Engineer: A phenylalanine lies amid the largely helical site on our target, an HD domain-containing protein from Acidaminococcus.

The target sequence is: MLTIPQFLEFPTTEDTSALVSFFLKLLEHKNKGLFLHSQQVANYAVCTAIKMGLPLSEVAAIKTAALLHDIGMVSVPNTILAKYPYFNVKERAAYRRHCLAGASMMENIPGFGHIMKMVLHHHEHWDGSGYPKRLKGVNIPLGARIIAVCDYYDRRCKPCTHNWQWQSAVTPTRIRDLSGIYFDPDVVKAFFDAVAQNDLILEQGSAHA

The starting minibinder, of 65 residues, is: SAEEEFLLDILAEILRRVKKRNRGDEARIREVAATQFGVFKKVLRQYFGVSARTLDATKERTMNE

Here is the predicted structure of the unmutated complex.
Amino acid sequence: MLTIPQFLEFPTTEDTSALVSFFLKLLEHKNKGLFLHSQQVANYAVCTAIKMGLPLSEVAAIKTAALLHDIGMVSVPNTILAKYPYFNVKERAAYRRHCLAGASMMENIPGFGHIMKMVLHHHEHWDGSGYPKRLKGVNIPLGARIIAVCDYYDRRCKPCTHNWQWQSAVTPTRIRDLSGIYFDPDVVKAFFDAVAQNDLILEQGSAHA
Amino acid sequence: SAEEEFLLDILAEILRRVKKRNRGDEARIREVAATQFGVFKKVLRQYFGVSARTLDATKERTMNE
């Protein structure tokens, strides 16, 4: 089941829910594919977090961070987004700023500090080669480590029609190759156990399904 | 513009929700609306180019409804 249970909604005031709704409307206005991508990443991240045994309050925070992880893309021109992942240097720099931009939008919102850190760091790599701060290992917020795997899966491993741009597909086994490099090995294990095991089997048997 | 009108409609909708949810508590309405408007104003100015004057006017109109 990929549907997020209603009781896993972030335990916030109505006013905090309005802020999340505002951001999601901006994201959808920016690009429908980004909006749909963020919904899928949230579904994958919740399943992964539950598989890892995280408290429901943390699962709810991760859900919100995953829904909003790309909100900073409103600062990136659509012509650049359409070139993903084949950017020149300037385009790549503009794309990478979405982590900082997204965190900036959440700055000083009561109750959003944890969510903001997950959004800021969702492109950090386990080995410290990521961005924007080159955090390494457990210094990366766990929710950001979960989102990183789920985001990569949806963008690179699923040639899904709801993504805004798709230039090439990478098999899910690439995620296993990047375990301990880009991705937290514990998160990779939980992700495959909860989300991608059937997709991995299907993708090994099909070039174009 | 059509984009600006859409964004201002969203802003007004959110502020109306604050008023409705907190009816009868004017101090709470002001506090919550100020916090949310600060976030919306920052985002809409910085990333969509909506003027501060336009945003302030929309807030004032909506809060006085």

How do they meet?

Analyst: Every structure here is predicted, and each outcome is inferred from those models, with nothing measured. That ring, target Phe22, touches Ile10 on the binder's first helix and Phe40 and Leu44 on its second. Acidic Glu14 and Asp15 mark one end of the target site, and His29 the other.

Engineer: What do V18Y, Y47L and F48Y do together?

Analyst: The mutant is inferior by the score. Originally, binder Val18 grazes target Asp15, while Tyr47 and Phe48 on the second helix cover target Leu26, Val74, Ser75 and Met105. The mutant cannot be placed reliably, so the cause is unclear, and the start remains the working design.

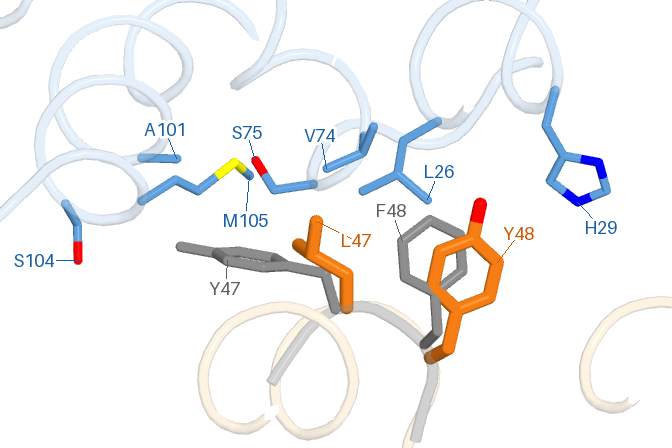
Y47L and F48Y are overlaid on the earlier pose near target Leu26, Val74 and Met105, with old side chains gray, new ones orange and target residues blue. In every panel, a dashed line is a polar contact in that particular model; the text counts only contacts that most of the models share.

Engineer: And F48Y with R17Y and N22H?

Analyst: That is far superior by the score and becomes the working design. On the first helix, Tyr17 gives up arginine's salt bridge to target Glu14 but rests against Glu14 and Ala18. Binder His22 hydrogen-bonds to target Asp15, which asparagine only brushed, and binder Tyr48 keeps target Leu26 while losing Val74. No single replacement can take the credit.

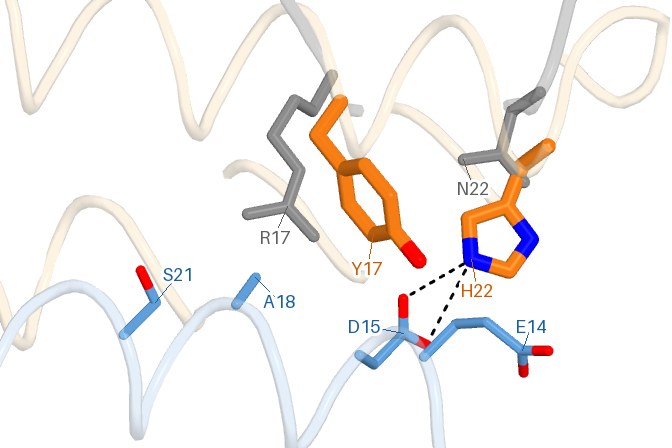
R17Y and N22H appear with target Glu14, Asp15 and Ala18.

Engineer: How about F6Y, V32E and L44D?

Analyst: They are predicted to be very harmful. In the working design, Phe6 meets target His29, Val32 skims target Asp15, and Leu44 lies on target Phe22. No trustworthy pose emerges, but carboxylates beside an acid and a nonpolar ring are plausible liabilities.

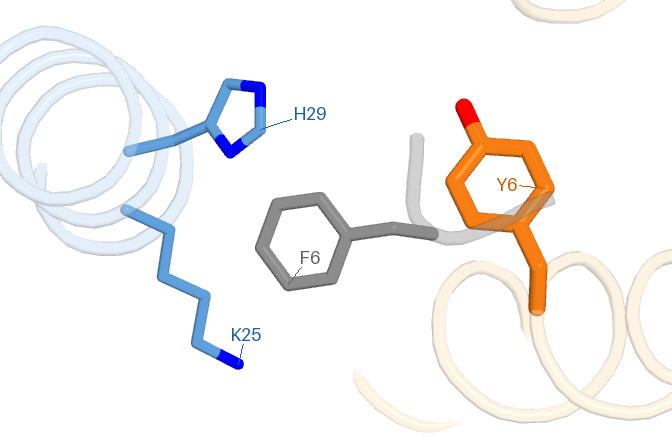
F6Y is overlaid on the earlier pose beside target Lys25 and His29.

Engineer: What does Q36R do alone?

Analyst: Predicted affinity is much lower. Gln36, on the second helix, hydrogen-bonds to the backbone of target Asp15 and leans on Leu19. The mutant's placement is uncertain, though a long, charged side chain may fit poorly beside that leucine.

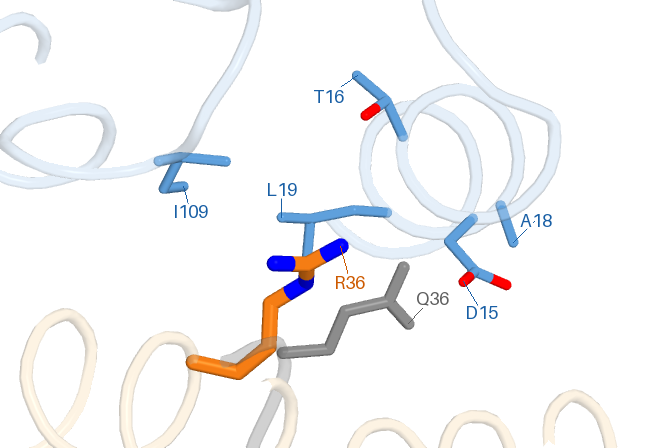
Q36R is shown with target Asp15, Thr16 and Leu19.

Engineer: What about F6H, R28Y and F40W?

Analyst: The set is computed to be strongly unfavorable. Beforehand, binder Phe6 touches target His29, Arg28 hardly reaches target Asp15, and Phe40 sits against target Leu19 and Phe22. Tryptophan might crowd that last spot, but with three replacements and no dependable pose, this is conjecture.

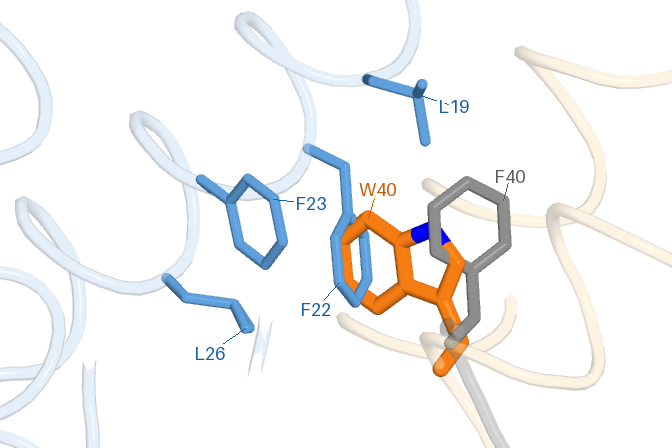
F40W is superimposed on the earlier pose near target Leu19 and Phe22.

Engineer: And E3R, early in the first helix?

Analyst: It is far inferior by the score. Binder Glu3 lies against target His29 and hydrogen-bonds to it. Arginine cannot accept a hydrogen bond as glutamate does, which may matter, although the mutant gives no reliable complex to inspect.

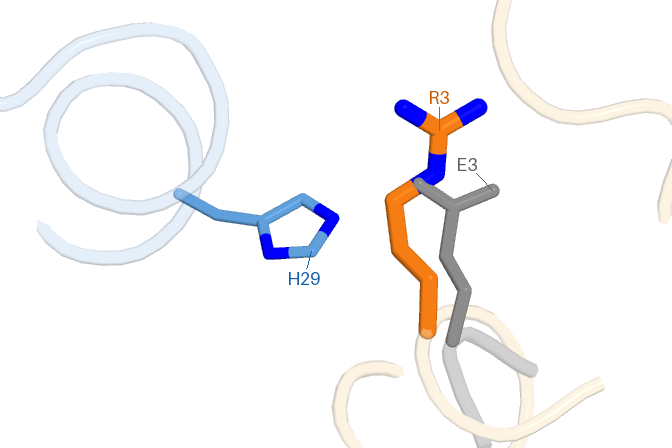
E3R is overlaid on the earlier pose beside target His29.

Engineer: How does L44W fare?

Analyst: It is predicted to be severely harmful. Binder Leu44 nestles against target Phe22, and with tryptophan the binder has no well-defined position. The indole is probably too bulky there.

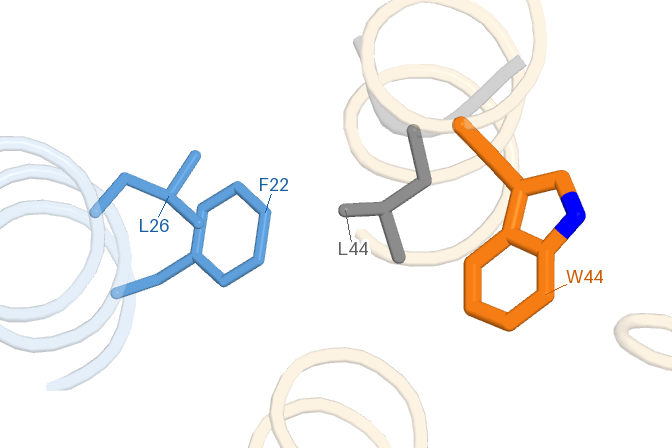
L44W is superimposed on the earlier pose near target Phe22 and Leu26.

Engineer: What comes of E3S, I14Y and R28K?

Analyst: Predicted affinity is far lower. Binder Ser3 loses the hydrogen bond to target His29, position 14 shifts from target Phe22 to Ala18, and Lys28 loses a faint touch on target Asp15. Binder Tyr48 gains target Val74, while Thr35 leaves target Pro110. The His29 loss echoes E3R, but is not isolated here.

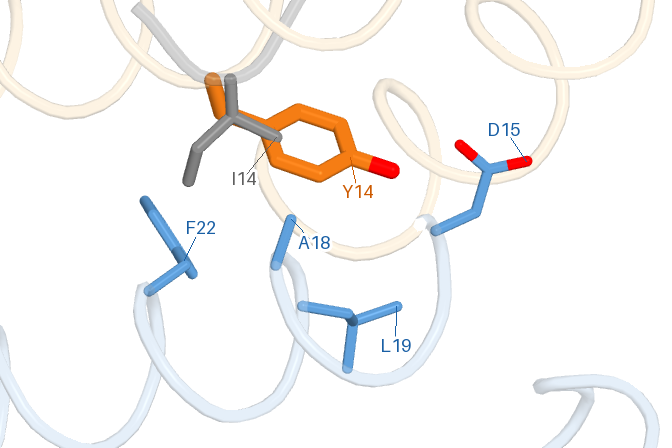
I14Y appears with target Ala18, Leu19 and Phe22.

Engineer: And F40V, on the second helix?

Analyst: This is computed to be strongly favorable and joins the working design. Binder Val40 keeps target Phe22 and relinquishes Leu19. Binder Val39 now reaches that leucine and Val43 reaches the ring, although Tyr17 leaves target Glu14. I infer that the smaller side chain lets its neighbors settle onto the nonpolar surface.

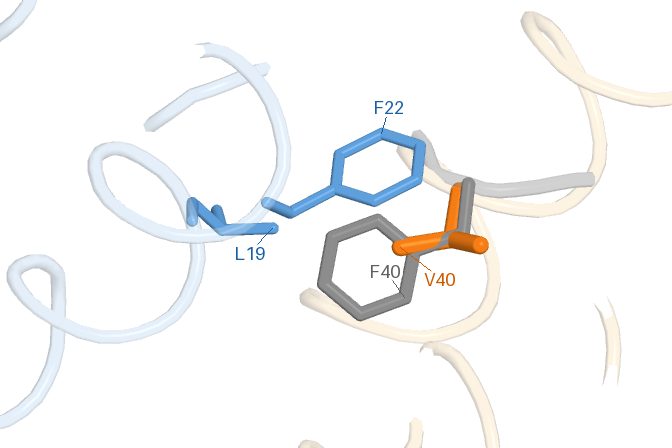
F40V is shown against target Leu19 and Phe22.

Engineer: What about D9E, Y17R and A27K?

Analyst: They are predicted to be harmless, with no gain, and are not kept. Binder positions 9 and 27 have no lasting target contact either way. Position 17 trades target Ala18 for proximity to the like-charged target Lys25, while binder His22 adds packing against target Asp15.

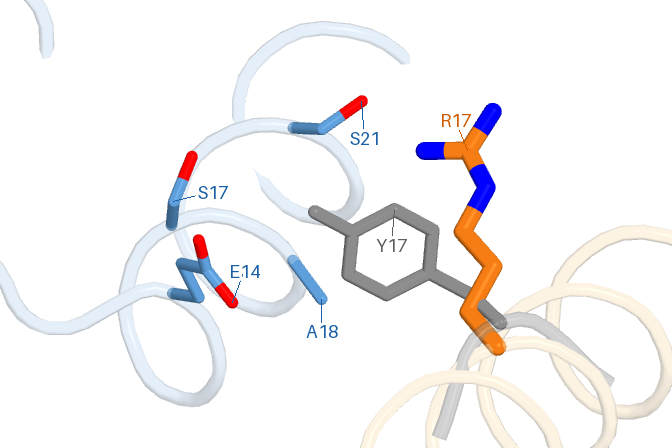
Y17R appears with target Glu14, Ser17, Ala18 and Ser21.

Engineer: How does H22E compare?

Analyst: It is inferior by the score. The binder histidine's hydrogen bond to target Asp15 gives way to two neighboring negative charges, which presumably repel.

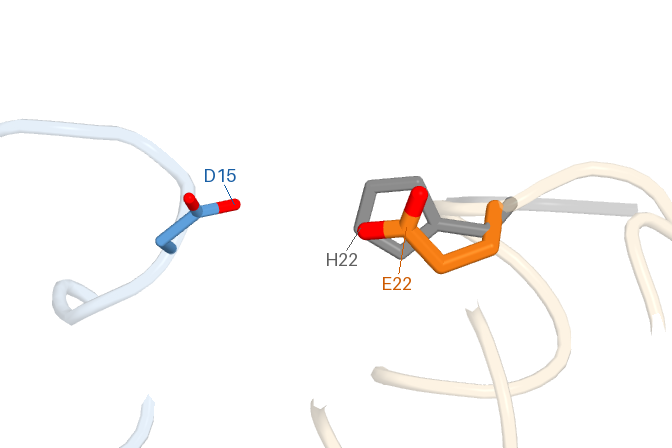
H22E is shown beside target Asp15.

Engineer: And Y17R by itself?

Analyst: Predicted affinity is about level, so the working design keeps Tyr17. Both side chains rest on target Ala18, suggesting that arginine's aliphatic stem can stand in for the ring.

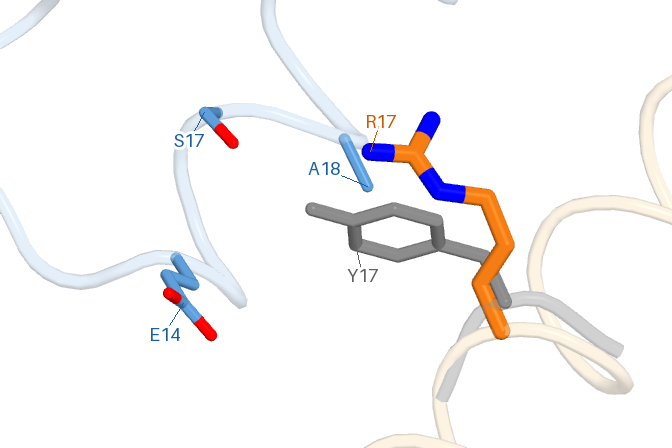
Y17R is drawn with target Glu14, Ser17 and Ala18.

Engineer: What does H22N do?

Analyst: It is computed to be roughly neutral, and binder His22 stays. Asparagine only grazes target Asp15, so histidine's hydrogen bond appears to add little in this background.

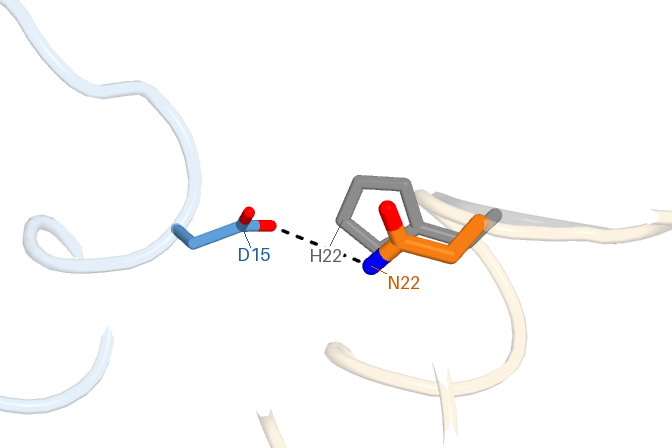
H22N appears next to target Asp15.

Engineer: How about E3K, F6Y and H22Y?

Analyst: The combination is computed to be unfavorable. Binder Lys3 touches target His29 without glutamate's hydrogen bond. Tyr6 preserves its position's contact with that histidine, and binder Tyr22 keeps the bond to target Asp15 while adding packing. Given E3R, I suspect position 3, though the others may contribute.

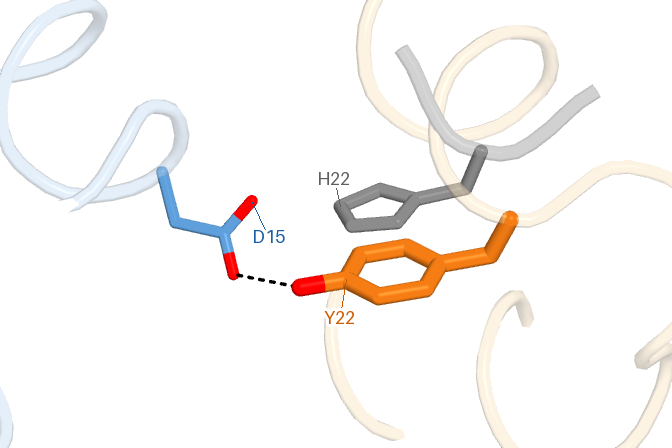
H22Y is drawn beside target Asp15.

Engineer: And I10W, on the first helix?

Analyst: Predicted affinity is much lower. Like isoleucine, tryptophan contacts target Phe22 and Lys25, but binder Val43 loses target Phe22 as Val39 gains target Asn108. The bulk may shift the second helix, though these contacts hardly explain so large a drop.

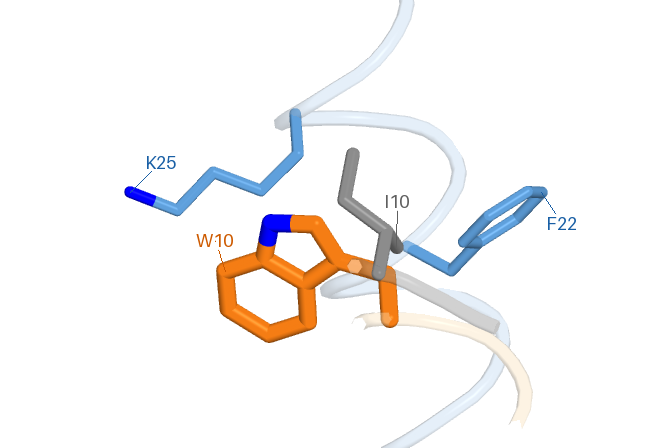
I10W is shown against target Phe22 and Lys25.

Engineer: What do I14V, Y17R and Q36F give?

Analyst: They are predicted to be helpful, and this mutant becomes the working design. Binder Phe36 exchanges glutamine's backbone hydrogen bond for packing across target Asp15, Thr16 and Leu19. Val14 retains target Ala18 and Phe22, and Arg17 adds a hydrogen bond to target Ser17. Binder Phe6, Ile10 and Val39 also gain target Lys25, Leu26 and Asn108, respectively. Broader packing may be the reason, but the credit belongs to the set.

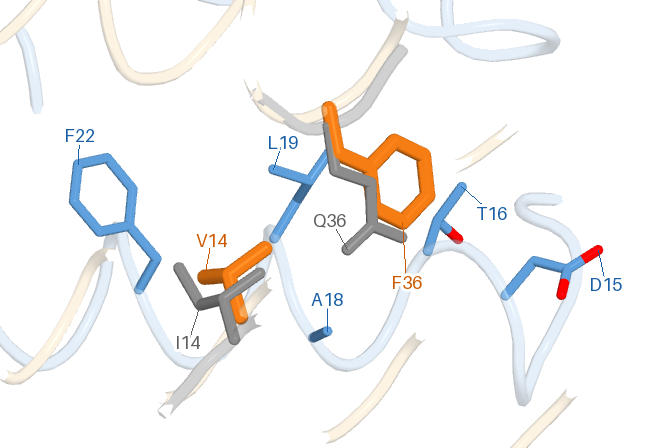
Q36F and I14V appear with target Asp15, Thr16, Ala18, Leu19 and Phe22.

Engineer: What about I10L, R28K and F36H?

Analyst: They are about equal by the score and are not adopted. Binder Leu10 keeps isoleucine's partners, and position 28 still just skims target Asp15. His36 loses target Thr16 but hydrogen-bonds to the Asp15 backbone, perhaps an even trade. Binder Phe6 and Val39 lose target Lys25 and Asn108.

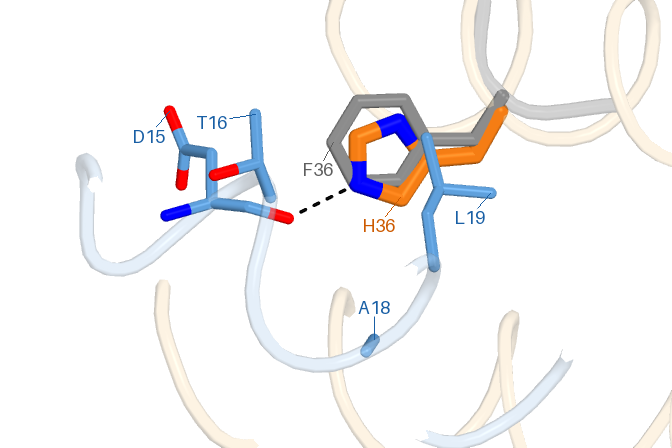
F36H is shown with target Asp15, Thr16 and Leu19.

Engineer: And I10L and F36H with R21H?

Analyst: Predicted affinity is essentially unchanged, so the working design stands. Binder Leu10 and His36 behave as before, with the same losses elsewhere. On the first helix, His21 forfeits the salt bridge to target Glu14 but still touches it and hydrogen-bonds to target Thr12, while binder Val32 gains target Asp15. These changes may offset one another.

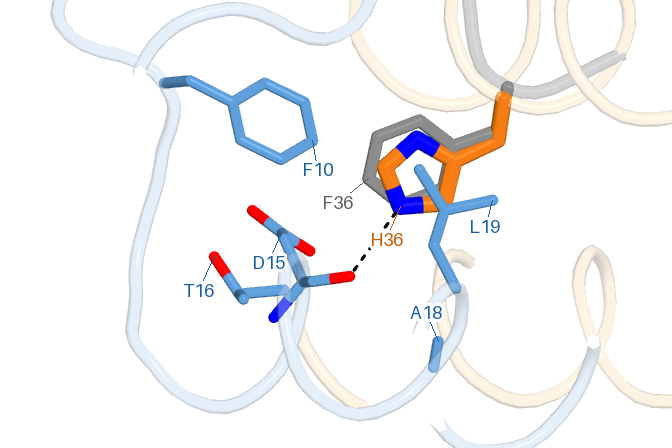
F36H is drawn with target Phe10, Asp15, Thr16 and Leu19.

Engineer: Which design is best overall?

Analyst: The one carrying I14V, N22H, Q36F, F40V and F48Y, with position 17 back at arginine. It is far superior to the start by the score, and its interface is predicted with confidence.

Its sequence is: SAEEEFLLDILAEVLRRVKKRHRGDEARIREVAATFFGVVKKVLRQYYGVSARTLDATKERTMNE

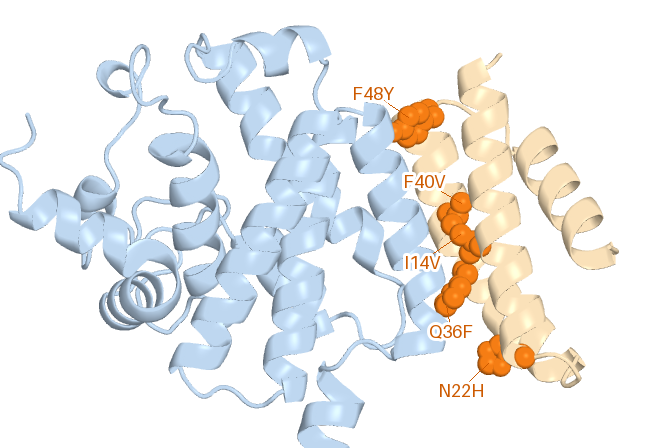
The whole complex shows the target in pale blue and the binder in pale orange, with side chains that differ from the start as orange spheres.

Engineer: So what does this target want from a binder?

Analyst: The predictions favor modest aliphatic side chains around target Phe22, supplied by binder Ile10, Val14, Val40 and Leu44, with the clearest evidence for valine at 40. They favor an uncharged residue at binder position 36, such as phenylalanine or histidine, beside target Leu19, and glutamate at position 3 to hydrogen-bond with target His29.

Binder position 17 accepts arginine or tyrosine, and 22 accepts histidine or asparagine. In the model, binder Lys42 bonds to target Ser104 and Glu107, Tyr47 covers target Val74, Ser75 and Met105, and Tyr48 meets target Leu26, though no mutant isolates their worth. The predictions argue against tryptophan around target Phe22, arginine at binder positions 3 or 36, and an acid facing target Asp15.